User: The target is a DUF1330 domain-containing protein from Pseudomonadota: MHLIEILLPLRDADGEAFPAEYYDDLAQHLTDKFGGVTSFLRAPAEGRWHGGGATQREDIAVMEVMARSFDREWWAALKNELTAKFRQEELIVRCQMVELL
The starting antibody Fv is: VH: EVQLVESGGGLVQPGKSLKLSCEASGFKFRYFDMHWVRQAPGRGLESVAYILYSGSSAKYADAVKGRFTVSRDNAKNLLFLQMNILKSEDTAMYYCARLDPDSAYWGQGTMVTVSS VL: DIQMTQSPSSLPASLGDRVTINCQASQDVSEHLNWYQQKPGKAPKLLIYYADDLADGVPSRFSGSGSGRDSSFTISSLESEDIGSYYCQQTFRTPFTFGPGTKLEIK

In silico complex, binder last:
Amino acid sequence: MHLIEILLPLRDADGEAFPAEYYDDLAQHLTDKFGGVTSFLRAPAEGRWHGGGATQREDIAVMEVMARSFDREWWAALKNELTAKFRQEELIVRCQMVELL
Amino acid sequence: EVQLVESGGGLVQPGKSLKLSCEASGFKFRYFDMHWVRQAPGRGLESVAYILYSGSSAKYADAVKGRFTVSRDNAKNLLFLQMNILKSEDTAMYYCARLDPDSAYWGQGTMVTVSS
Amino acid sequence: DIQMTQSPSSLPASLGDRVTINCQASQDVSEHLNWYQQKPGKAPKLLIYYADDLADGVPSRFSGSGSGRDSSFTISSLESEDIGSYYCQQTFRTPFTFGPGTKLEIK
């Protein structure tokens, strides 16, 4: 089994939220193609100590798919589509082999 | 229910062109890669063309590269096959298909006959 | 493109026989191999996907096995409605290519 994760920003460079239908459409696409998707918010909060202040990292949305096959060309095309849609320079899509017990 | 309906087949002379259409319904067409598969009379299935769900990439069987072009209109749920420089060996039933790794849906086909 | 071959090309068999069709790919396709049945005048029907998984509604007398370059398809006890042509298809790399087919005939 392949575990594929798509890391998506919640806000654009100006701090404005992306339309909710961007996430809903992607989730439906992955559900229709792979039979299911898990979506959740990941809050990689990071505490930094700097003169009495702290810097926080932004929350991200994560879409997670389990699939028996991994079509690199298909996922590369989806990554390119999402990179443009979310106005990113580089969007993270990562894949690892997992075993279902 | 998934439905695929091909059209545009017919009798054409060698060297001429023909454009096939396929109308899709019963699923979110823009989510799925699509295929054209042909079958010459009394012969086996032959993959012809593949197009990515977005339409941004396509692949072709060696026998048709440079002559055939697949395209799609996701707003209208249409798949197309532009066939140029037709040859007698292109005579076949042409199927519009959604071929997922774990499922498959086929139209009834449209017949193309290339003959003098 | 990945070339697919099948053997035999024609297979006469009796009702109740165990029937096996072999498929070979020109390169390793892992388990990404499907089997189709086609009745005369009809579009193909998916029977087996991922080499050994039965498609919905397909009788359990149909089975598949294999990985890499070699796969096989078996009908455990041939029935009259099994007349038709059978095709393997690799789903490893687009364009998904088909074997030349096996025509199954009942004597």
What is the site like?

Model: All structures and binding effects here are computed predictions, not measurements. Numbering runs sequentially along each chain, without an antibody scheme.

Heavy R30, Y31 and F32 meet a helical stretch of the target bearing D25, Q28, H29, D32 and K33. Heavy L52, Y53 and K59 face another, bearing E73, W74, A77, L78 and E81. The light chain meets target loop residues R68 and S69.

User: Is the binder worse after heavy R30Y/Y31N/F32N/S56Y?

Model: Yes, it is predicted to bind far worse, so the start remains the incumbent. Heavy R30 originally forms a salt bridge with target D25, while heavy Y31 and F32 cover target Q28, H29, D32 and K33. The variant cannot be placed reliably. Losing a charge and two rings plausibly hurts, but no replacement is isolated.

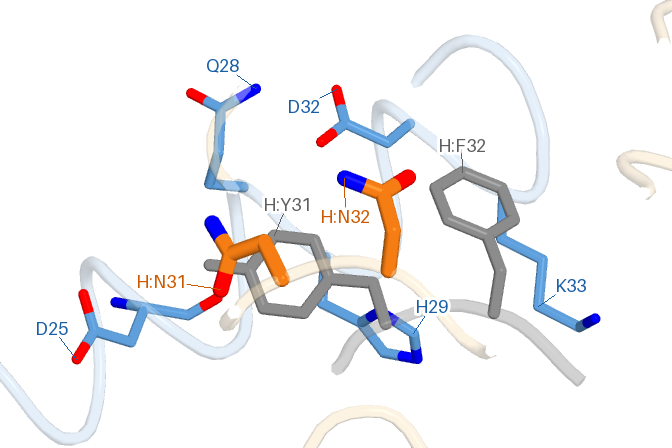
Heavy Y31N/F32N beside target D25, Q28, H29, D32 and K33, with old side chains gray, new ones orange and target residues blue. Here and below, any dashes link polar atoms that lie close in one sampled model; a bond that most other predictions lack is treated as absent in the text.

User: Does light E31W/Y50W loosen the hold on the target?

Model: Yes, the predicted hold is weaker. Light 31 loses its salt bridge to target R68, and light 50 still rests against R68 but loses its hydrogen bond to target S69. Larger rings seem a poor trade for these polar contacts.

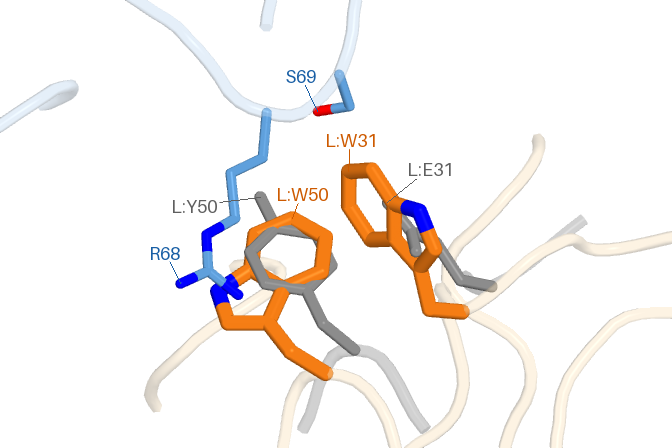
Light E31W/Y50W beside target R68 and S69.

User: What does light T94K do to affinity?

Model: It raises predicted affinity, and this variant becomes the incumbent. Threonine only grazes target E73, whereas the longer, positive lysine forms a salt bridge with target D71, which likely explains the gain at this acidic patch. Heavy Y53 also gains a hydrogen bond to the backbone of target L78.

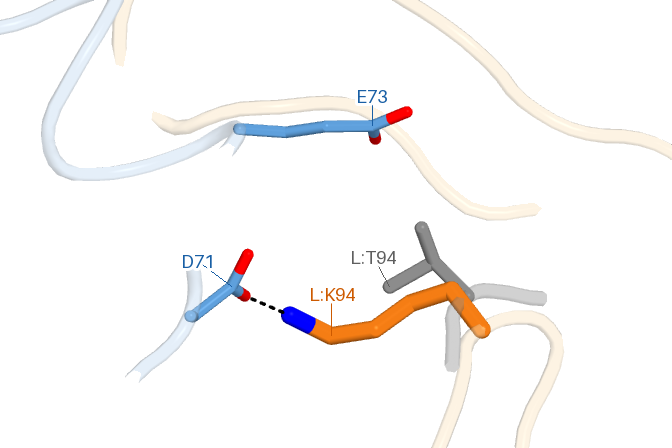
Light T94K beside target D71 and E73.

User: Which way does binding move with heavy L52R?

Model: Predicted binding stays about flat, so leucine is kept. Leucine lies against target W74 and A77. Arginine keeps the A77 contact, hydrogen-bonds to the W74 backbone and pairs with target E81, but heavy Y53 loses its contacts with target L78. The gains and losses may cancel.

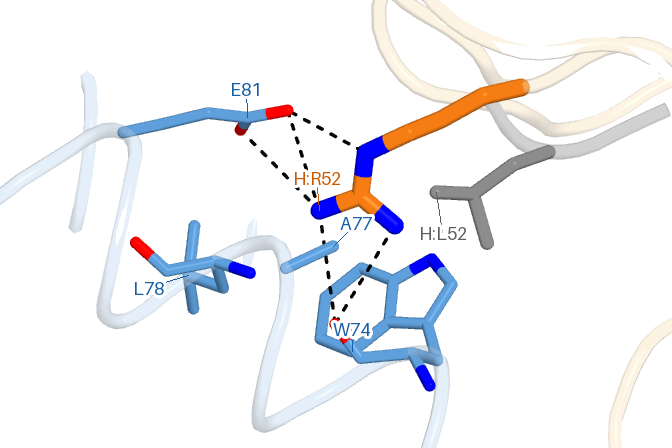
Heavy L52R beside target W74, A77, L78 and E81.

User: Is light D53W affinity-enhancing, affinity-reducing or neutral?

Model: Affinity-reducing, in the prediction. The salt bridge from aspartate to target R68 gives way to a ring lying against that arginine. This suggests that a negative charge is worth more here than added surface.

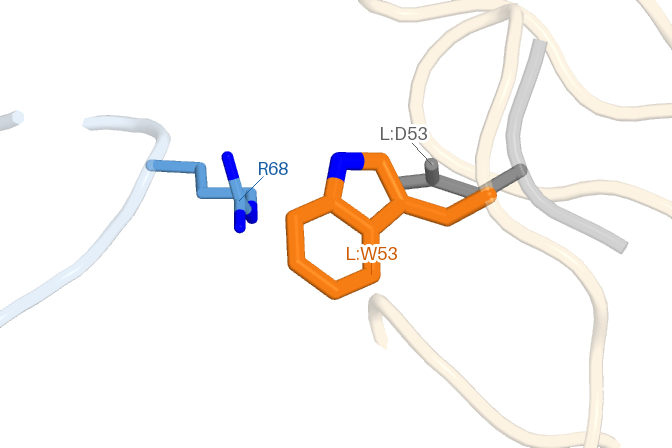
Light D53W beside target R68.

User: What happens to binding with heavy Y31H/F32Y/L52H and light D53Y?

Model: It is predicted to become far weaker. Both histidines make hydrogen bonds, but heavy 31 no longer bonds to the backbone of target D25 or packs against target D32. Target R68 loses its salt bridges with light D53 and E31, receiving a hydrogen bond from light Y53. Those losses may outweigh the new polar contacts.

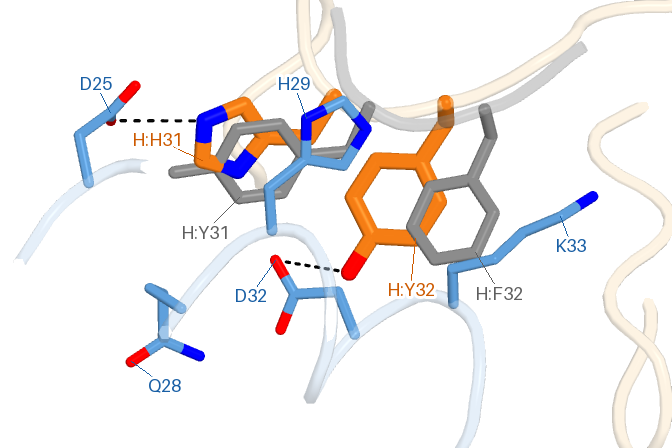
Heavy Y31H/F32Y beside target D25, Q28, H29, D32 and K33.

User: Is heavy Y53K with light E31Y worse than the incumbent?

Model: Yes, predicted binding is far worse, with no dependable bound arrangement. Heavy Y53 normally nestles against target H29, W74 and L78, a surface that flexible, charged lysine probably suits poorly. The variant also removes the light E31 charge that pairs with target R68, so either replacement could contribute.

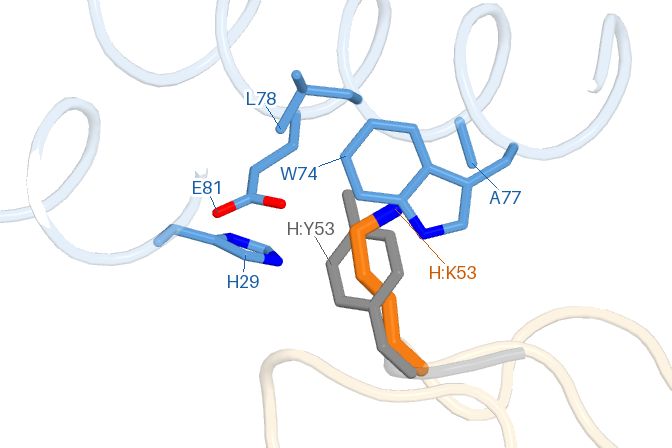
Heavy Y53K, laid onto the incumbent's pose, beside target H29, W74, L78 and E81.

User: Does heavy L52D/S56R weaken the hold?

Model: Yes, the modelled hold is far weaker. Aspartate gives up leucine's packing against target W74 and scarcely reaches A77. Heavy 56 remains marginal, brushing target E81 instead of A77. A short acid beside a nonpolar patch flanked by glutamates is a plausible cause.

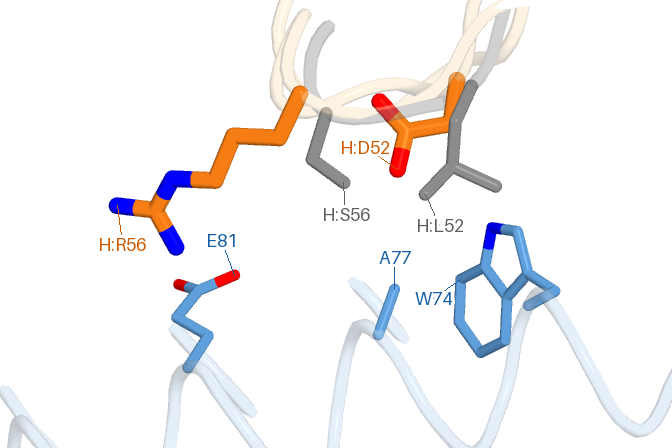
Heavy L52D/S56R beside target W74, A77 and E81.

User: What does heavy Y31R/Y53N/S56G with light Y50K do to affinity?

Model: It sharply reduces predicted affinity. Three tyrosines disappear: heavy Y31 along target D25 to D32, heavy Y53 against target H29, W74 and L78, and light Y50 against target R68. Lost ring packing probably matters, though the variant's placement is too uncertain to describe new contacts.

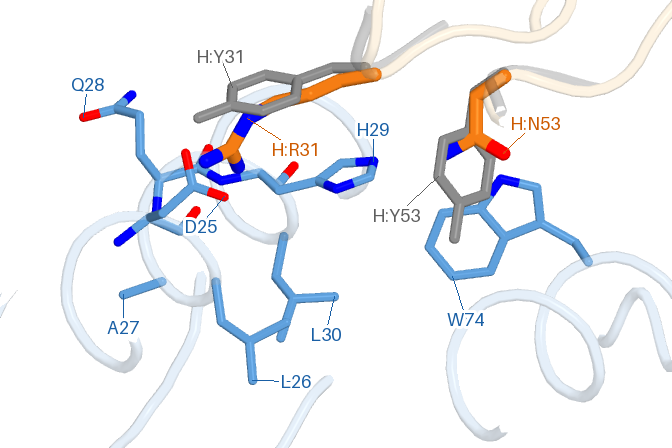
Heavy Y31R/Y53N, laid onto the incumbent's pose, beside target D25, Q28, H29 and W74.

User: Which way does binding move with heavy Y31W/F32Y/Y53G/K59H?

Model: Downward, by prediction. Tryptophan keeps the packing against target Q28, H29 and D32 but lacks tyrosine's hydrogen bonds. Glycine leaves the target W74 patch, and salt bridges from heavy K59 to target E73 and heavy R30 to target D25 vanish. A new bond from heavy Y32 to the target D32 backbone apparently cannot compensate.

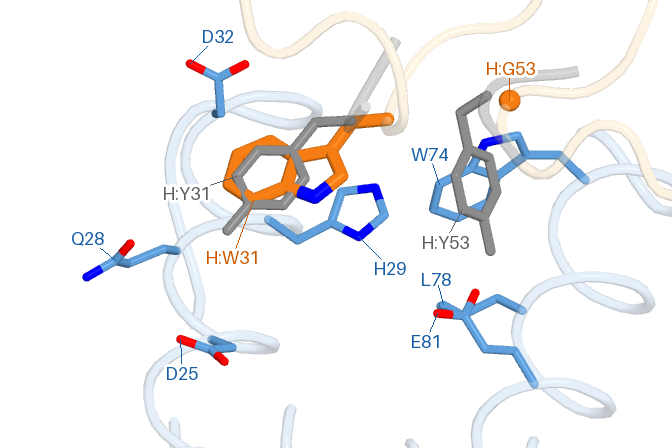
Heavy Y31W/Y53G beside target D25, H29, D32, W74 and L78.

User: How would you categorise heavy L52I/Y53F?

Model: As affinity-enhancing in the prediction, so both join light T94K in the incumbent. Isoleucine keeps contact with target W74 and A77 and adds E73. Phenylalanine gives up hydrogen bonds to target L78 and E81 but keeps the ring packing and adds A77. Nonpolar fit seems to matter more than the hydroxyl, though neither replacement can take sole credit.

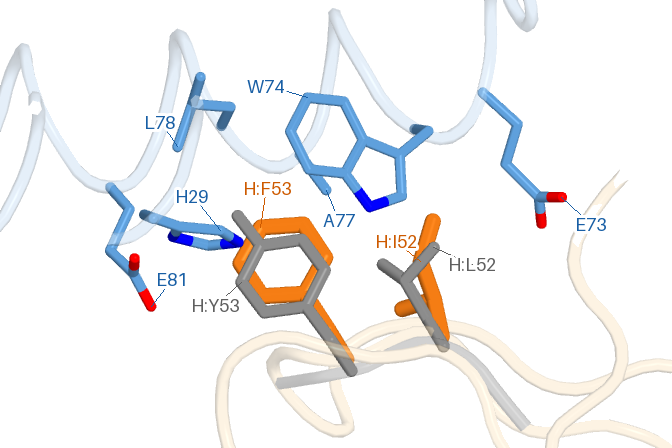
Heavy L52I/Y53F beside target H29, E73, W74, A77, L78 and E81.

User: What happens if we go with heavy I52F?

Model: Predicted binding weakens. The ring still meets target W74 and A77 but exchanges E73 for E81, and heavy Y50 loses its hydrogen bond and packing with E73. Heavy S54 and S56 gain bonds to target E81, which seemingly do not repay the loss.

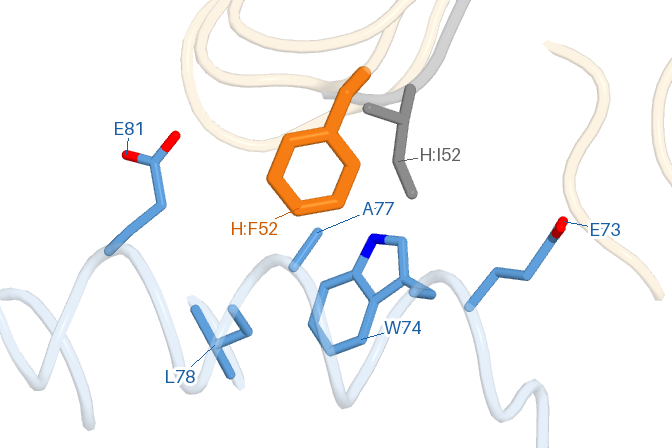
Heavy I52F beside target E73, W74, A77 and E81.

User: Is the binder worse after heavy Y31F/Y50K/F53N with light H32E?

Model: Yes, it is predicted to be far worse, and no trustworthy pose emerges. The replacements remove the heavy Y31 hydroxyl near target D25, the heavy Y50 ring at target E73, the heavy F53 ring at target W74, and the light H32 ring at target S69. Their effects cannot be separated.

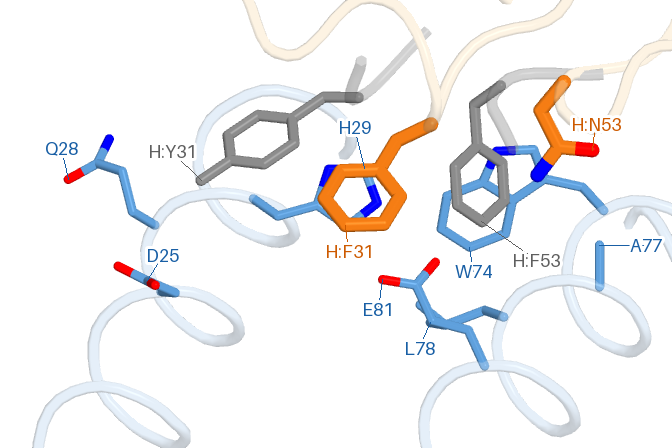
Heavy Y31F/F53N beside target D25, H29, W74 and L78.

User: Does heavy Y31F/F53K reduce the hold?

Model: Yes, the predicted hold drops greatly, again without a reliable pose. Phenylalanine cannot supply tyrosine's side-chain hydrogen bonds to target D25, and lysine replaces the ring against target H29, W74, A77 and L78. Every variant so far lacking a ring at heavy 53 fares worse, though each carries other replacements.

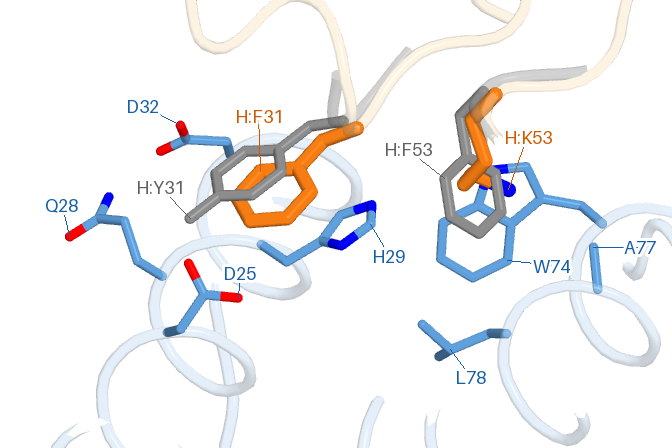
Heavy Y31F/F53K, laid onto the incumbent's pose, beside target D25, H29, W74 and L78.

User: What does heavy K28T/S57L with light S30E/A55E do to affinity?

Model: It raises computed affinity, and all four enter the incumbent. Heavy 57 trades a hydrogen bond to target E73 for packing against it. Heavy 28 only skims target D32 either way, and neither light position makes lasting contact before or after. Leucine's packing may help, as might the shift in overall charge, but the contacts do not settle it.

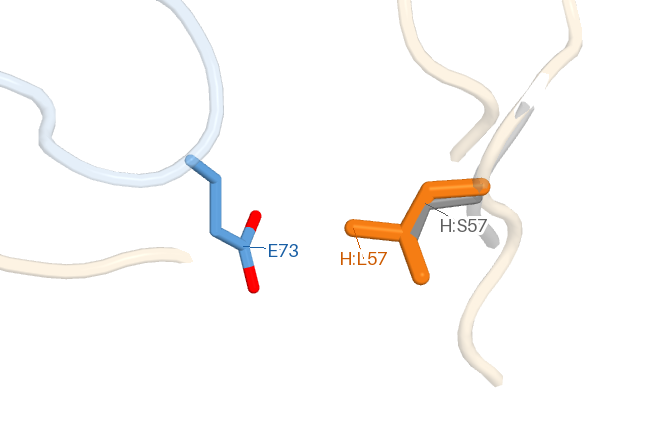
Heavy S57L beside target E73.

User: Which way does binding move with heavy S54N/L57F?

Model: It stays about level in the prediction, so the incumbent stands. Asparagine hydrogen-bonds to target E81, which serine hardly reaches, and phenylalanine leans on target E73 as leucine does. The new bond may merely replace one with water.

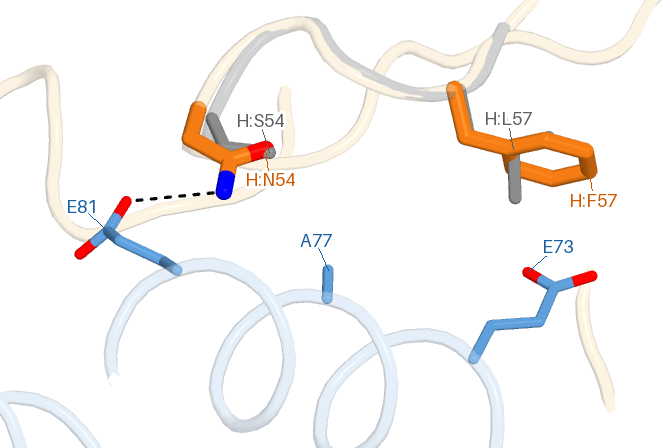
Heavy S54N/L57F beside target E73, A77 and E81.

User: Which design is best overall, and what does this target want?

Model: The best carries heavy K28T/L52I/Y53F/S57L and light S30E/A55E/T94K. It is predicted to bind far better than the start, with a confidently modelled interface: VH: EVQLVESGGGLVQPGKSLKLSCEASGFTFRYFDMHWVRQAPGRGLESVAYIIFSGSLAKYADAVKGRFTVSRDNAKNLLFLQMNILKSEDTAMYYCARLDPDSAYWGQGTMVTVSS VL: DIQMTQSPSSLPASLGDRVTINCQASQDVEEHLNWYQQKPGKAPKLLIYYADDLEDGVPSRFSGSGSGRDSSFTISSLESEDIGSYYCQQTFRKPFTFGPGTKLEIK

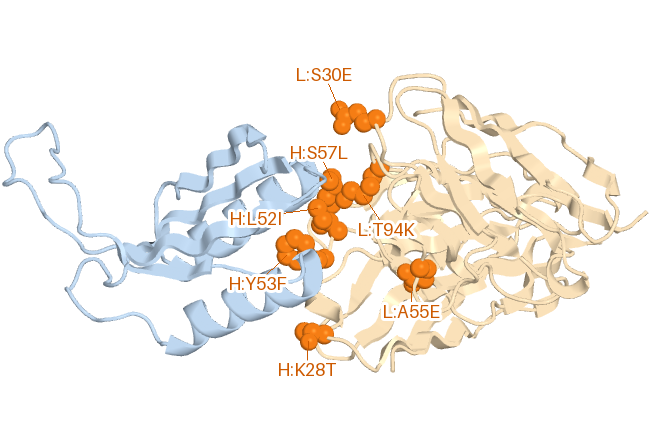
The whole final complex, with the target pale blue, the binder pale orange and side chains that differ from the start as orange spheres.

The predictions favor a nonpolar centre, with heavy I52 and F53 against target W74 and A77, and the ring also reaching H29 and L78. Beside it they favor tyrosine at heavy 31, which both packs and hydrogen-bonds to target D25, flanked by heavy R30 and F32. Much of this rests on combined replacements.

Around that centre they favor complementary charges: light K94 for target D71 and E73, and light D53 for target R68, each supported by a single replacement. Heavy Y50, L57 and K59 add a hydrogen bond, packing and a salt bridge at target E73.

They disfavor removing the heavy 53 ring, replacing heavy Y31, putting phenylalanine or probably aspartate at heavy 52, and exchanging the acids near target R68 for aromatics. Extra bonds to target E81 bring no evident predicted gain.